# Replacing residues in a nanobody against an archaeal VapC toxin

The target was a type II toxin-antitoxin system VapC family toxin from Candidatus Woesearchaeota, possibly one domain of it: MRYFFDTYALVEIAEGSLSYEKYLESDAVTLKDNLAELYYFLLKKYDDKTADFFLDKFSKIAVELPITFIAKAMIFKHNHTKTRFSYIDCLGYIYSLENKRIFLTGDRAFEGMENVELVR

The starting binder was a 118-residue nanobody: QVQLQESGGGLVQAGGSLRLSCAASAALSDFGFMGWYRQAPGKERAAAAAAFDDGSTYAADSVKGRFTISRDNAKNTVYLQMNSLKPEDTAVYYCAAASRRSLGGFYWGQGTQVTVSS

Computed backbone of the complex, before any changes:
């Protein structure tokens, strides 16, 4: 199975969540934007050295967002204003759809959406 | 499967000391860092002190100068020396370690209770 790890998934994996253990050997990618959110979470909860460690660890699965996906992601956000998806949520979700990767998240805002595996 | 086993918790009077131990089932060199995290009643688990493989350490502001982290590589064990204990230090203390080699995050011990009475 090929996955996209959203920020929720990255946080759970970094914190050692058992419910995410089976995804650690998967073919997974994430965006640099998701890594920025992860870094800030770890900086606030822990410290900069812990945040540096996980940024370095996850940098090996970071991918570039093609410019052509920006318009698709922002149109998606515009059409889903009630759910209040962040910009980064929309970028990751559209990247996942376009690259045939399962969007892995625990954010209930994505429950019932196409191409989402919801794990809490 | 990495296993972490804490010991050394207990009841102590304010101003007293305790030394926590965490024995790892793997060589300490397998980890990028190891540390001690604590969860007080009704609060989230938070970092207390950590030791990184570059020799640097972290300590939360609330424990700086009072808690010292150290390691014994031959015994695969990390220690937390806790001095000048305060009632606010009452918590379950968890040993944790993060692997250098996988996408996996923290491995957690089961925790040891520290209770500081006034």
């Amino acid at each position: 199975m090929r996955y996209f790890f959203d920020t929720y998934a990255l946080v759970e994996i970094a914190e050692g969540s058992l419910s995410y253990e089976k995804y650690l050997e998967s073919d997974a990618v994430t965006l640099k934007d998701n890594l920025a959110e992860l870094y800030y979470f770890l900086l606030k909860k822990y410290d900069d050295k812990t945040a540096d460690f996980f940024l370095d660890k996850f940098s090996k699965i970071a991918v570039e967002l093609p410019i052509t996906f920006i318009a698709k992601a922002m149109i998606f956000k515009h059409n889903h204003t009630k759910t209040r998806f962040s910009y980064i949520d929309c970028l990751g979700y559209i990247y996942s759809l376009e690259n045939k990767r399962i969007f892995l998240t625990g954010d209930r805002a994505f429950e019932g959406m196409e191409n989402v595996e919801l794990v809490r | 499967q990495v296993q972490l086993q804490e010991s050394g918790g207990g009841l102590v009077q304010a101003g007293g000391s305790l030394r926590l131990s965490c024995a790892a089932s793997a060589a300490l060199s397998d980890f990028g860092f190891m540390g001690w995290y604590r969860q007080a009643p009704g609060k989230e688990r938070a970092a207390a002190a950590a030791a990184f493989d570059d020799g640097s350490t972290y300590a939360a502001d609330s424990v700086k100068g009072r808690f010292t982290i150290s390691r014994d590589n031959a015994k695969n064990t990390v220690y937390l020396q806790m001095n000048s204990l305060k009632p606010e230090d009452t918590a379950v203390y968890y040993c944790a370690a993060a692997s250098r080699r996988s996408l996996g995050g923290f491995y957690w011990g089961q925790g040891t209770q520290v209770t500081v009475s006034s």

Numbering runs sequentially along each chain and follows no antibody scheme. Every verdict on binding came from a prediction about the interface, and the structures were likewise computed, not measured.

The site was mostly helical, with the target's aromatic Y46, F53, F54 and F58 lying among charged residues such as D47, K49 and K57. The nanobody's CDR3 hydrogen-bonded through its backbone to target I13, A14 and K57, while its F106 lay against target E15, Y46, T50 and F54. CDR1 met target F53, and CDR2 covered D47, K49 and T50. From the framework, Y37 rested on target Y46 and W108 hydrogen-bonded to the backbone of target E15.

## 1. S56T

The CDR2 replacement S56T left predicted binding essentially unchanged. Serine had only grazed target K49, whereas threonine formed a hydrogen bond with it. A bond to a flexible lysine can be worth little when water offers the same thing, which may have applied here. The starting design remained the running best.

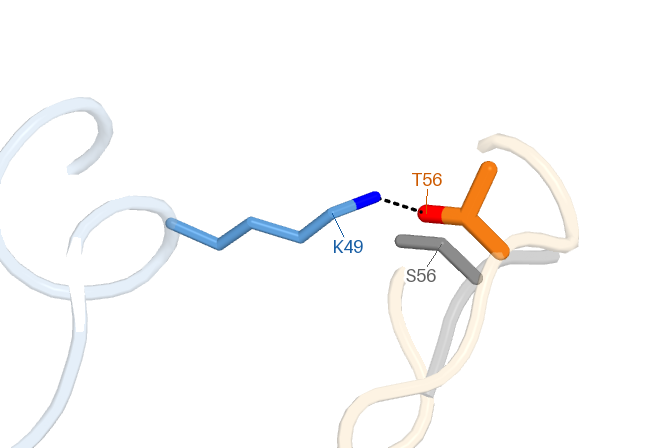
S56T beside target K49, with the old side chain in gray, the new one in orange and target residues in blue. Dashes in these pictures mark polar contacts in a single prediction; the text counts only contacts that most of the models share.

## 2. G104F

With G104F in CDR3, the design came out far behind in the prediction. The glycine backbone had hydrogen-bonded to target K57, but the variant could not be placed reliably on the target. A phenyl ring may have been too bulky here, or the loop may have needed a backbone conformation that glycine adopts easily.

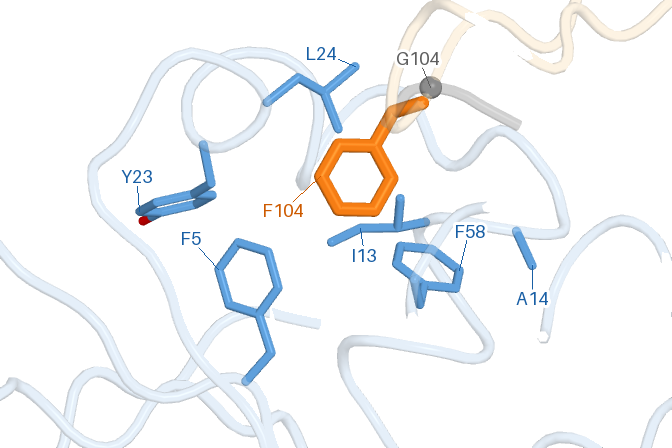
G104F overlaid on the earlier pose, with target F5, I13, A14, Y23, L24 and F58.

## 3. S56H and L103H

Combining S56H in CDR2 with L103H in CDR3 made predicted binding much weaker. Before, S56 had brushed target K49 and L103 had leaned on target F58; afterwards there was no trustworthy binding mode. Putting a polar histidine against that hydrophobic ring was a plausible cost, but neither replacement was tested alone.

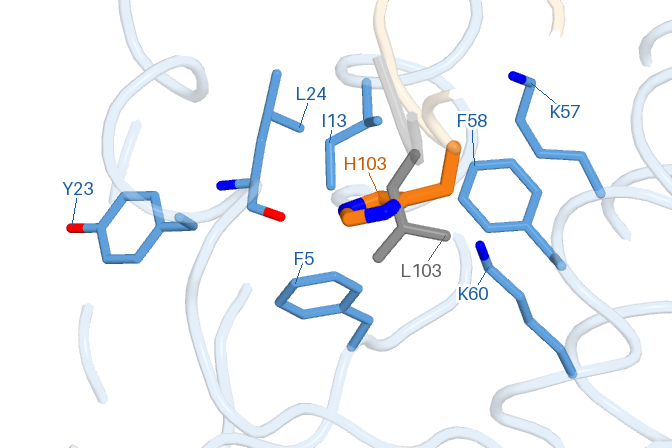
L103H overlaid on the earlier pose, with target F5, I13, Y23, L24, K57, F58 and K60.

## 4. A98M

After A98M in CDR3, the modelled interface deteriorated sharply. Alanine's methyl group had sat against target F53, and the methionine variant found no convincing placement. Methionine often suits aromatic neighbors, so the likelier problem was a lack of room.

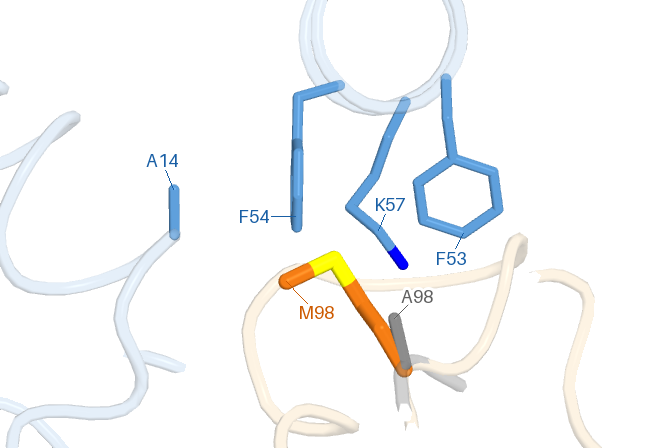
A98M overlaid on the earlier pose, with target A14, F53, F54 and K57.

## 5. G32F

G32F, in CDR1, came out far behind in the prediction. Glycine had made only glancing contact with target F53, and with phenylalanine the complex could not be modelled with confidence. The added ring may have crowded the site or reshaped the loop.

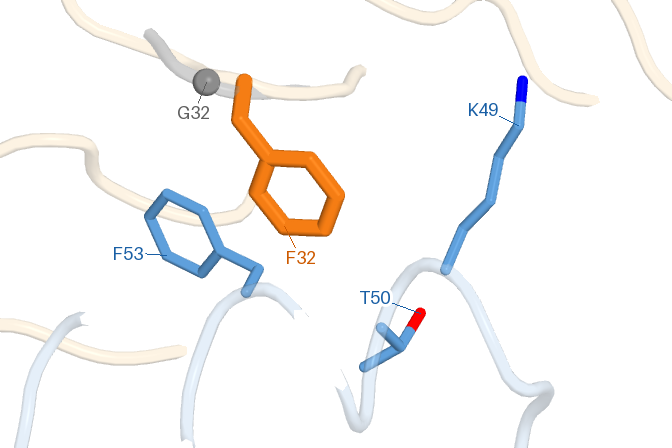
G32F with target K49, T50 and F53.

## 6. G105T

The CDR3 replacement G105T gave much weaker predicted binding. G105 had shared a backbone-to-backbone hydrogen bond with target I13, and the threonine variant had no dependable pose. Such bonds require the main chains to approach closely, which a branched side chain could have obstructed. The running best was still the starting design.

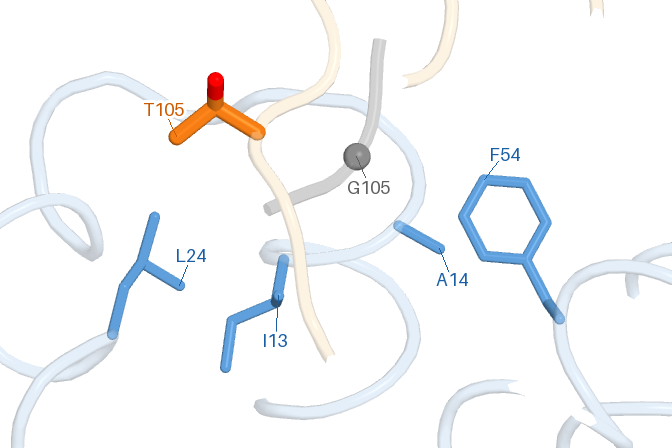
G105T overlaid on the earlier pose, with target I13, A14, L24 and F54.

## 7. R101D and S102T

When R101D and S102T went into CDR3 together, the modelled interface improved. Position 101 had no persistent target contact before or after, and position 102 kept its backbone hydrogen bond to target K57, so the contacts did not explain the gain. Swapping a positive charge for a negative one near target K57 and K60 might have helped, as might threonine's effect on loop shape. Both replacements were carried into the new running best.

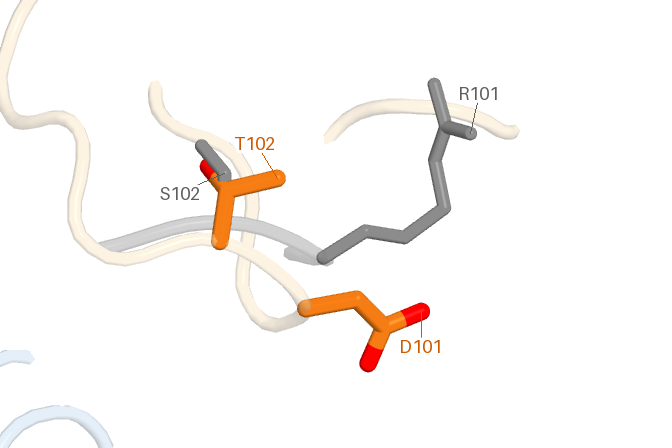
R101D and S102T, with no target residue near enough to draw.

## 8. D30S

D30S in CDR1 came out ahead in the prediction. Neither aspartate nor serine touched the target consistently, so any benefit was presumably indirect, through charge or loop conformation. S30 joined D101 and T102 in the running best.

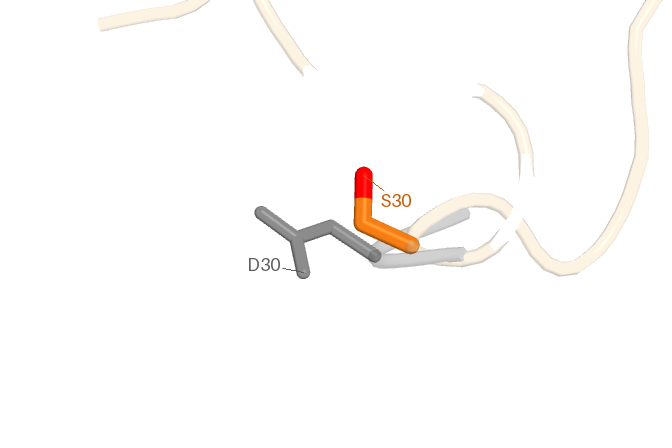
D30S, with no target residue near enough to draw.

## 9. T102I and G104D

The CDR3 pair T102I and G104D made predicted binding much weaker. Both positions kept their backbone hydrogen bonds to target K57, but binder F33 lost contact with target F54, and binder F106 with target T50. This suggested a shift in how the nanobody sat. Giving up G104 was a reasonable suspect after round 2, although the isoleucine could also have contributed.

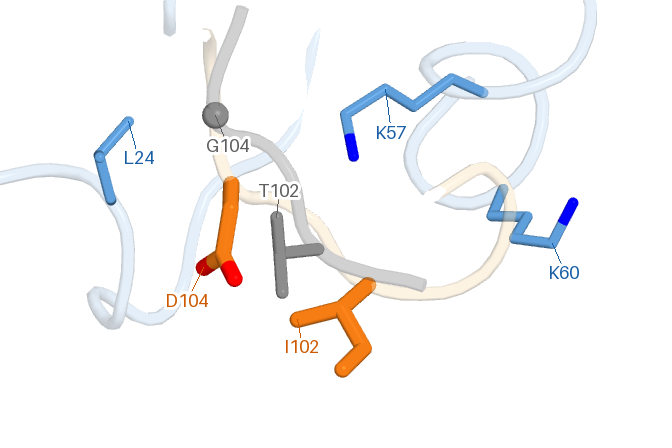
T102I and G104D with target L24, K57 and K60.

## 10. F33R

With F33R in CDR1, the modelled interface deteriorated. Arginine lay against target F53 and F54, just as phenylalanine had. Elsewhere, binder L103 reached target F5, while binder F106 came away from target Y46. A long, charged side chain was probably a poorer fit for this hydrophobic patch, even though it touched the same residues.

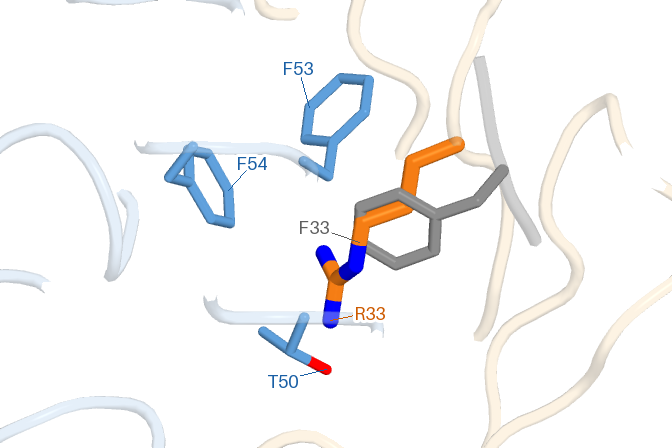
F33R with target T50, F53 and F54.

## 11. G32H

Predicted binding was much weaker with G32H in CDR1. Glycine's faint contact with target F53 gave way to a complex with no reliable arrangement. A polar ring had now fared like the hydrophobic one in round 5, pointing to size or backbone geometry as the likely constraint.

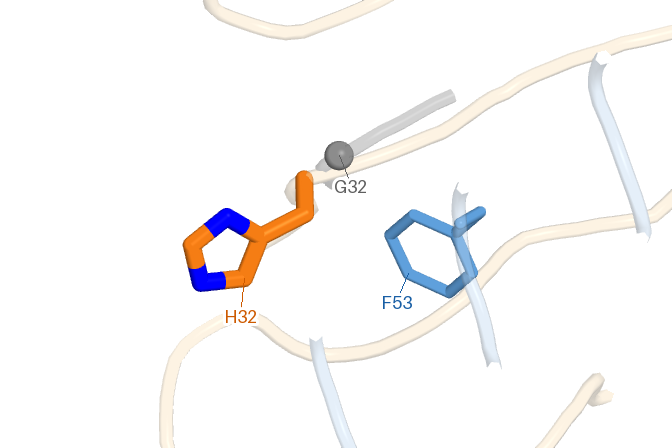
G32H with target F53.

## 12. F52W

The CDR2 replacement F52W came out behind in the prediction. Phenylalanine had covered target K49 and T50, while tryptophan covered K49 and F53. Binder S56 gained a hydrogen bond to K49, but binder Y58 lost target D47 and binder F33 lost target F54. The broad, rigid indole may have pushed its neighbors out of position.

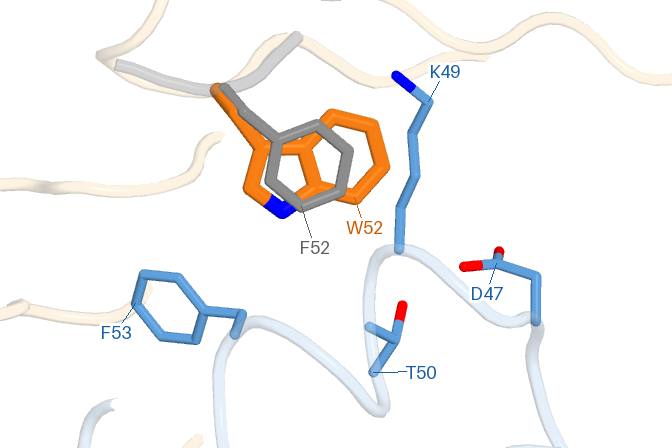
F52W with target D47, K49, T50 and F53.

## 13. S56Y and T102S

S56Y in CDR2, together with the CDR3 reversion T102S, made the modelled interface deteriorate badly. Where serine had skimmed target K49, tyrosine lay against K49 and D47 and hydrogen-bonded to D47. Position 102 kept its backbone bond to target K57.

Farther away, binder F106 and W108 both lost their hold on target E15, and binder F33 left target F54. The local gains may have come at the price of tilting the nanobody, though the effects of the two replacements could not be separated.

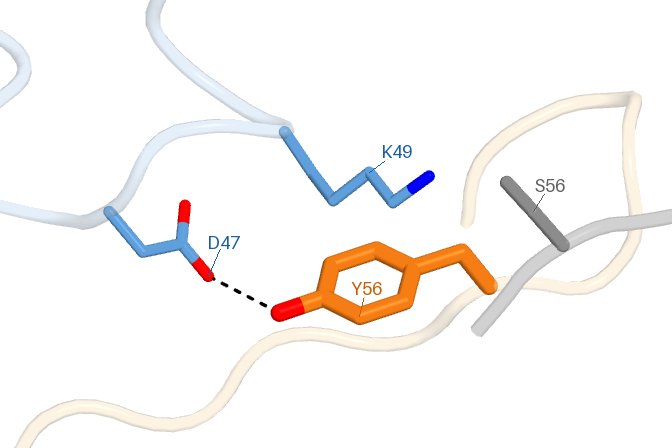
S56Y with target D47 and K49.

## 14. A98L

A98L in CDR3 finished far behind in the prediction. Leucine kept alanine's contact with target F53 and also reached F54, which binder F33 no longer touched. A salt bridge appeared between framework E44 and target K45. As with methionine in round 4, the side chain seemed too large for the space, whatever contacts it added. The round 8 design stayed the running best.

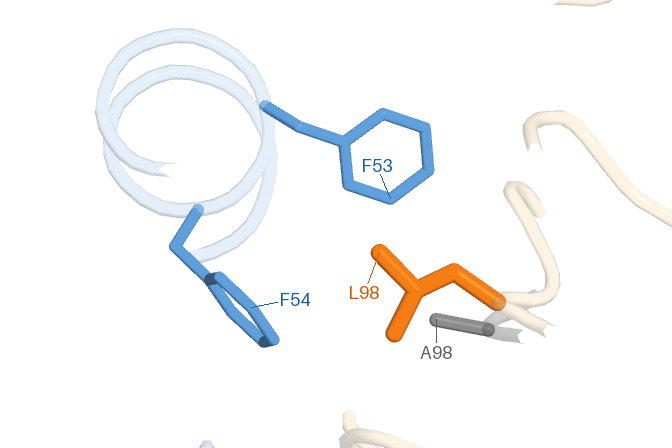
A98L with target F53 and F54.

## 15. F33L

The CDR1 replacement F33L made predicted binding much stronger. Phenylalanine had contacted target F53 and F54, whereas leucine contacted only F53, so extra contacts did not account for the gain. A smaller hydrophobic side chain may have relieved crowding, which would also fit arginine's result in round 10. Losing this contact with F54 was therefore unlikely to explain the earlier setbacks by itself. L33 was carried into the running best.

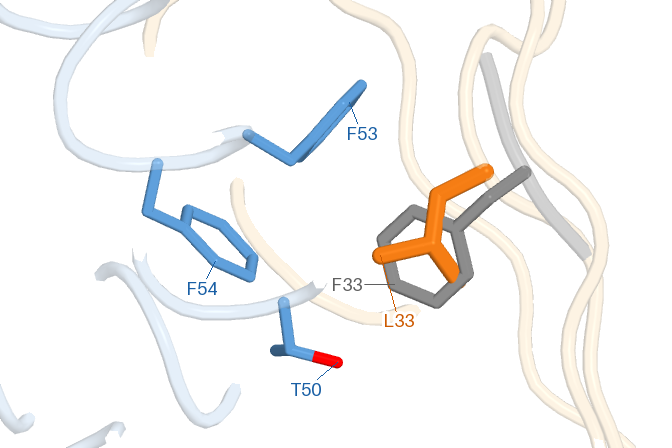
F33L with target T50, F53 and F54.

## 16. G32N

With G32N in CDR1, the design came out behind in the prediction. Asparagine made fuller contact with target F53 than glycine had, but binder F52 lost its own contact with that ring. The setback was milder than with phenylalanine or histidine, consistent with limited room, although those had been tested before L33 was in place.

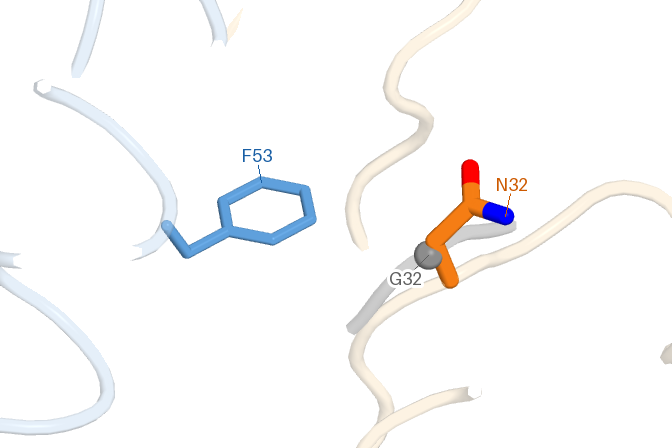
G32N with target F53.

## 17. F52R

F52R in CDR2 left the modelled interface about level with the running best. Arginine retained phenylalanine's contacts with target K49 and F53, gave up T50 and formed a salt bridge with target D56. Binder L33 picked up T50, and binder A47 reached target D47.

Meanwhile, binder R100 lost its own salt bridge to D56 and its contact with F53, and binder F106 lost target Y46. One arginine had effectively taken over from another, so gains and losses plausibly cancelled. F52 was retained.

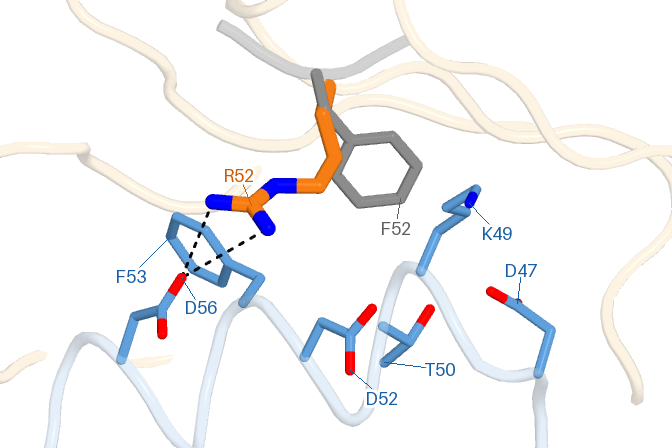
F52R with target D47, K49, T50, D52, F53 and D56.

## 18. D101N

D101N in CDR3 made no appreciable difference to predicted binding. In the running best, D101 had by now formed a salt bridge with target K60, and asparagine made a hydrogen bond in its place. A neutral polar partner apparently served about as well as a negative one. D101 stayed.

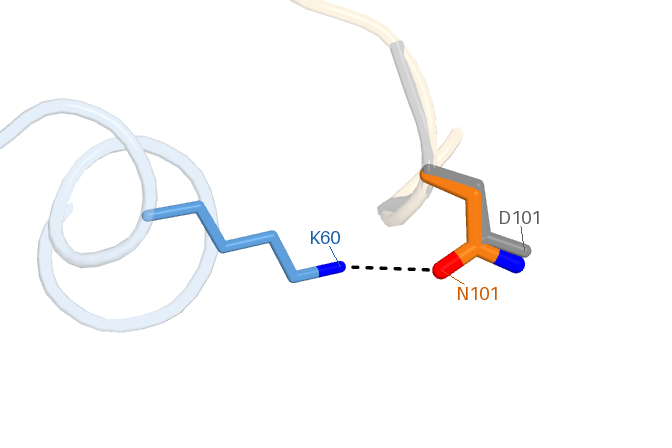
D101N with target K60.

## The final design and what the target favors

The best design overall came from round 15. It carried D30S, F33L, R101D and S102T, and its confidently modelled interface came out far ahead of the start.

Final sequence: QVQLQESGGGLVQAGGSLRLSCAASAALSSFGLMGWYRQAPGKERAAAAAAFDDGSTYAADSVKGRFTISRDNAKNTVYLQMNSLKPEDTAVYYCAAASRDTLGGFYWGQGTQVTVSS

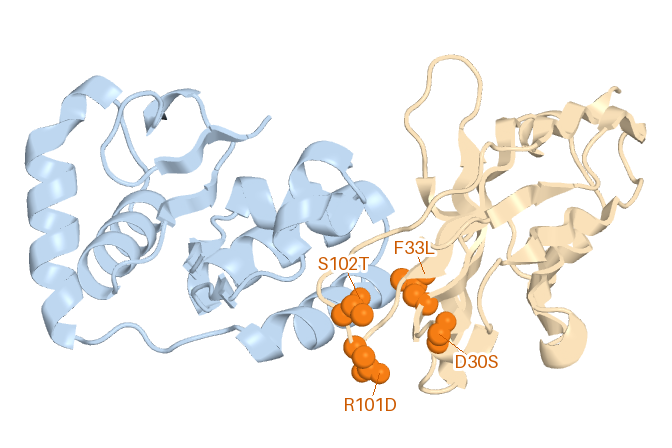
The final complex, with the target in pale blue, the binder in pale orange and side chains that differ from the start as orange spheres.

The predictions favored a close fit around target F53, with glycine at binder position 32, alanine at 98 and a compact hydrophobic leucine at 33. In CDR2, position 52 accepted phenylalanine or arginine, and position 56 serine or threonine. Serine was preferred to aspartate at position 30, for reasons the contacts did not reveal.

CDR3 carried much of the modelled interface. The backbones of S99, T102 and G104 bonded to target K57, and those of G105 and F106 to target I13 and A14, with glycine favored at both 104 and 105. Hydrophobic L103 lay against target L24, F58 and I61, and F106 against E15, Y46, T50 and F54. R100 paired with target D56, while aspartate or asparagine at 101 suited target K60. Framework Y37 and W108 held target Y46 and E15, though these two, like R100 and F106, were never varied.

The predictions argued against larger side chains at binder positions 32, 98, 104 and 105, arginine at 33 and tryptophan at 52. They favored preserving the close approach of CDR3 and easing the fit near target F53 over adding bulk to reach more of the target.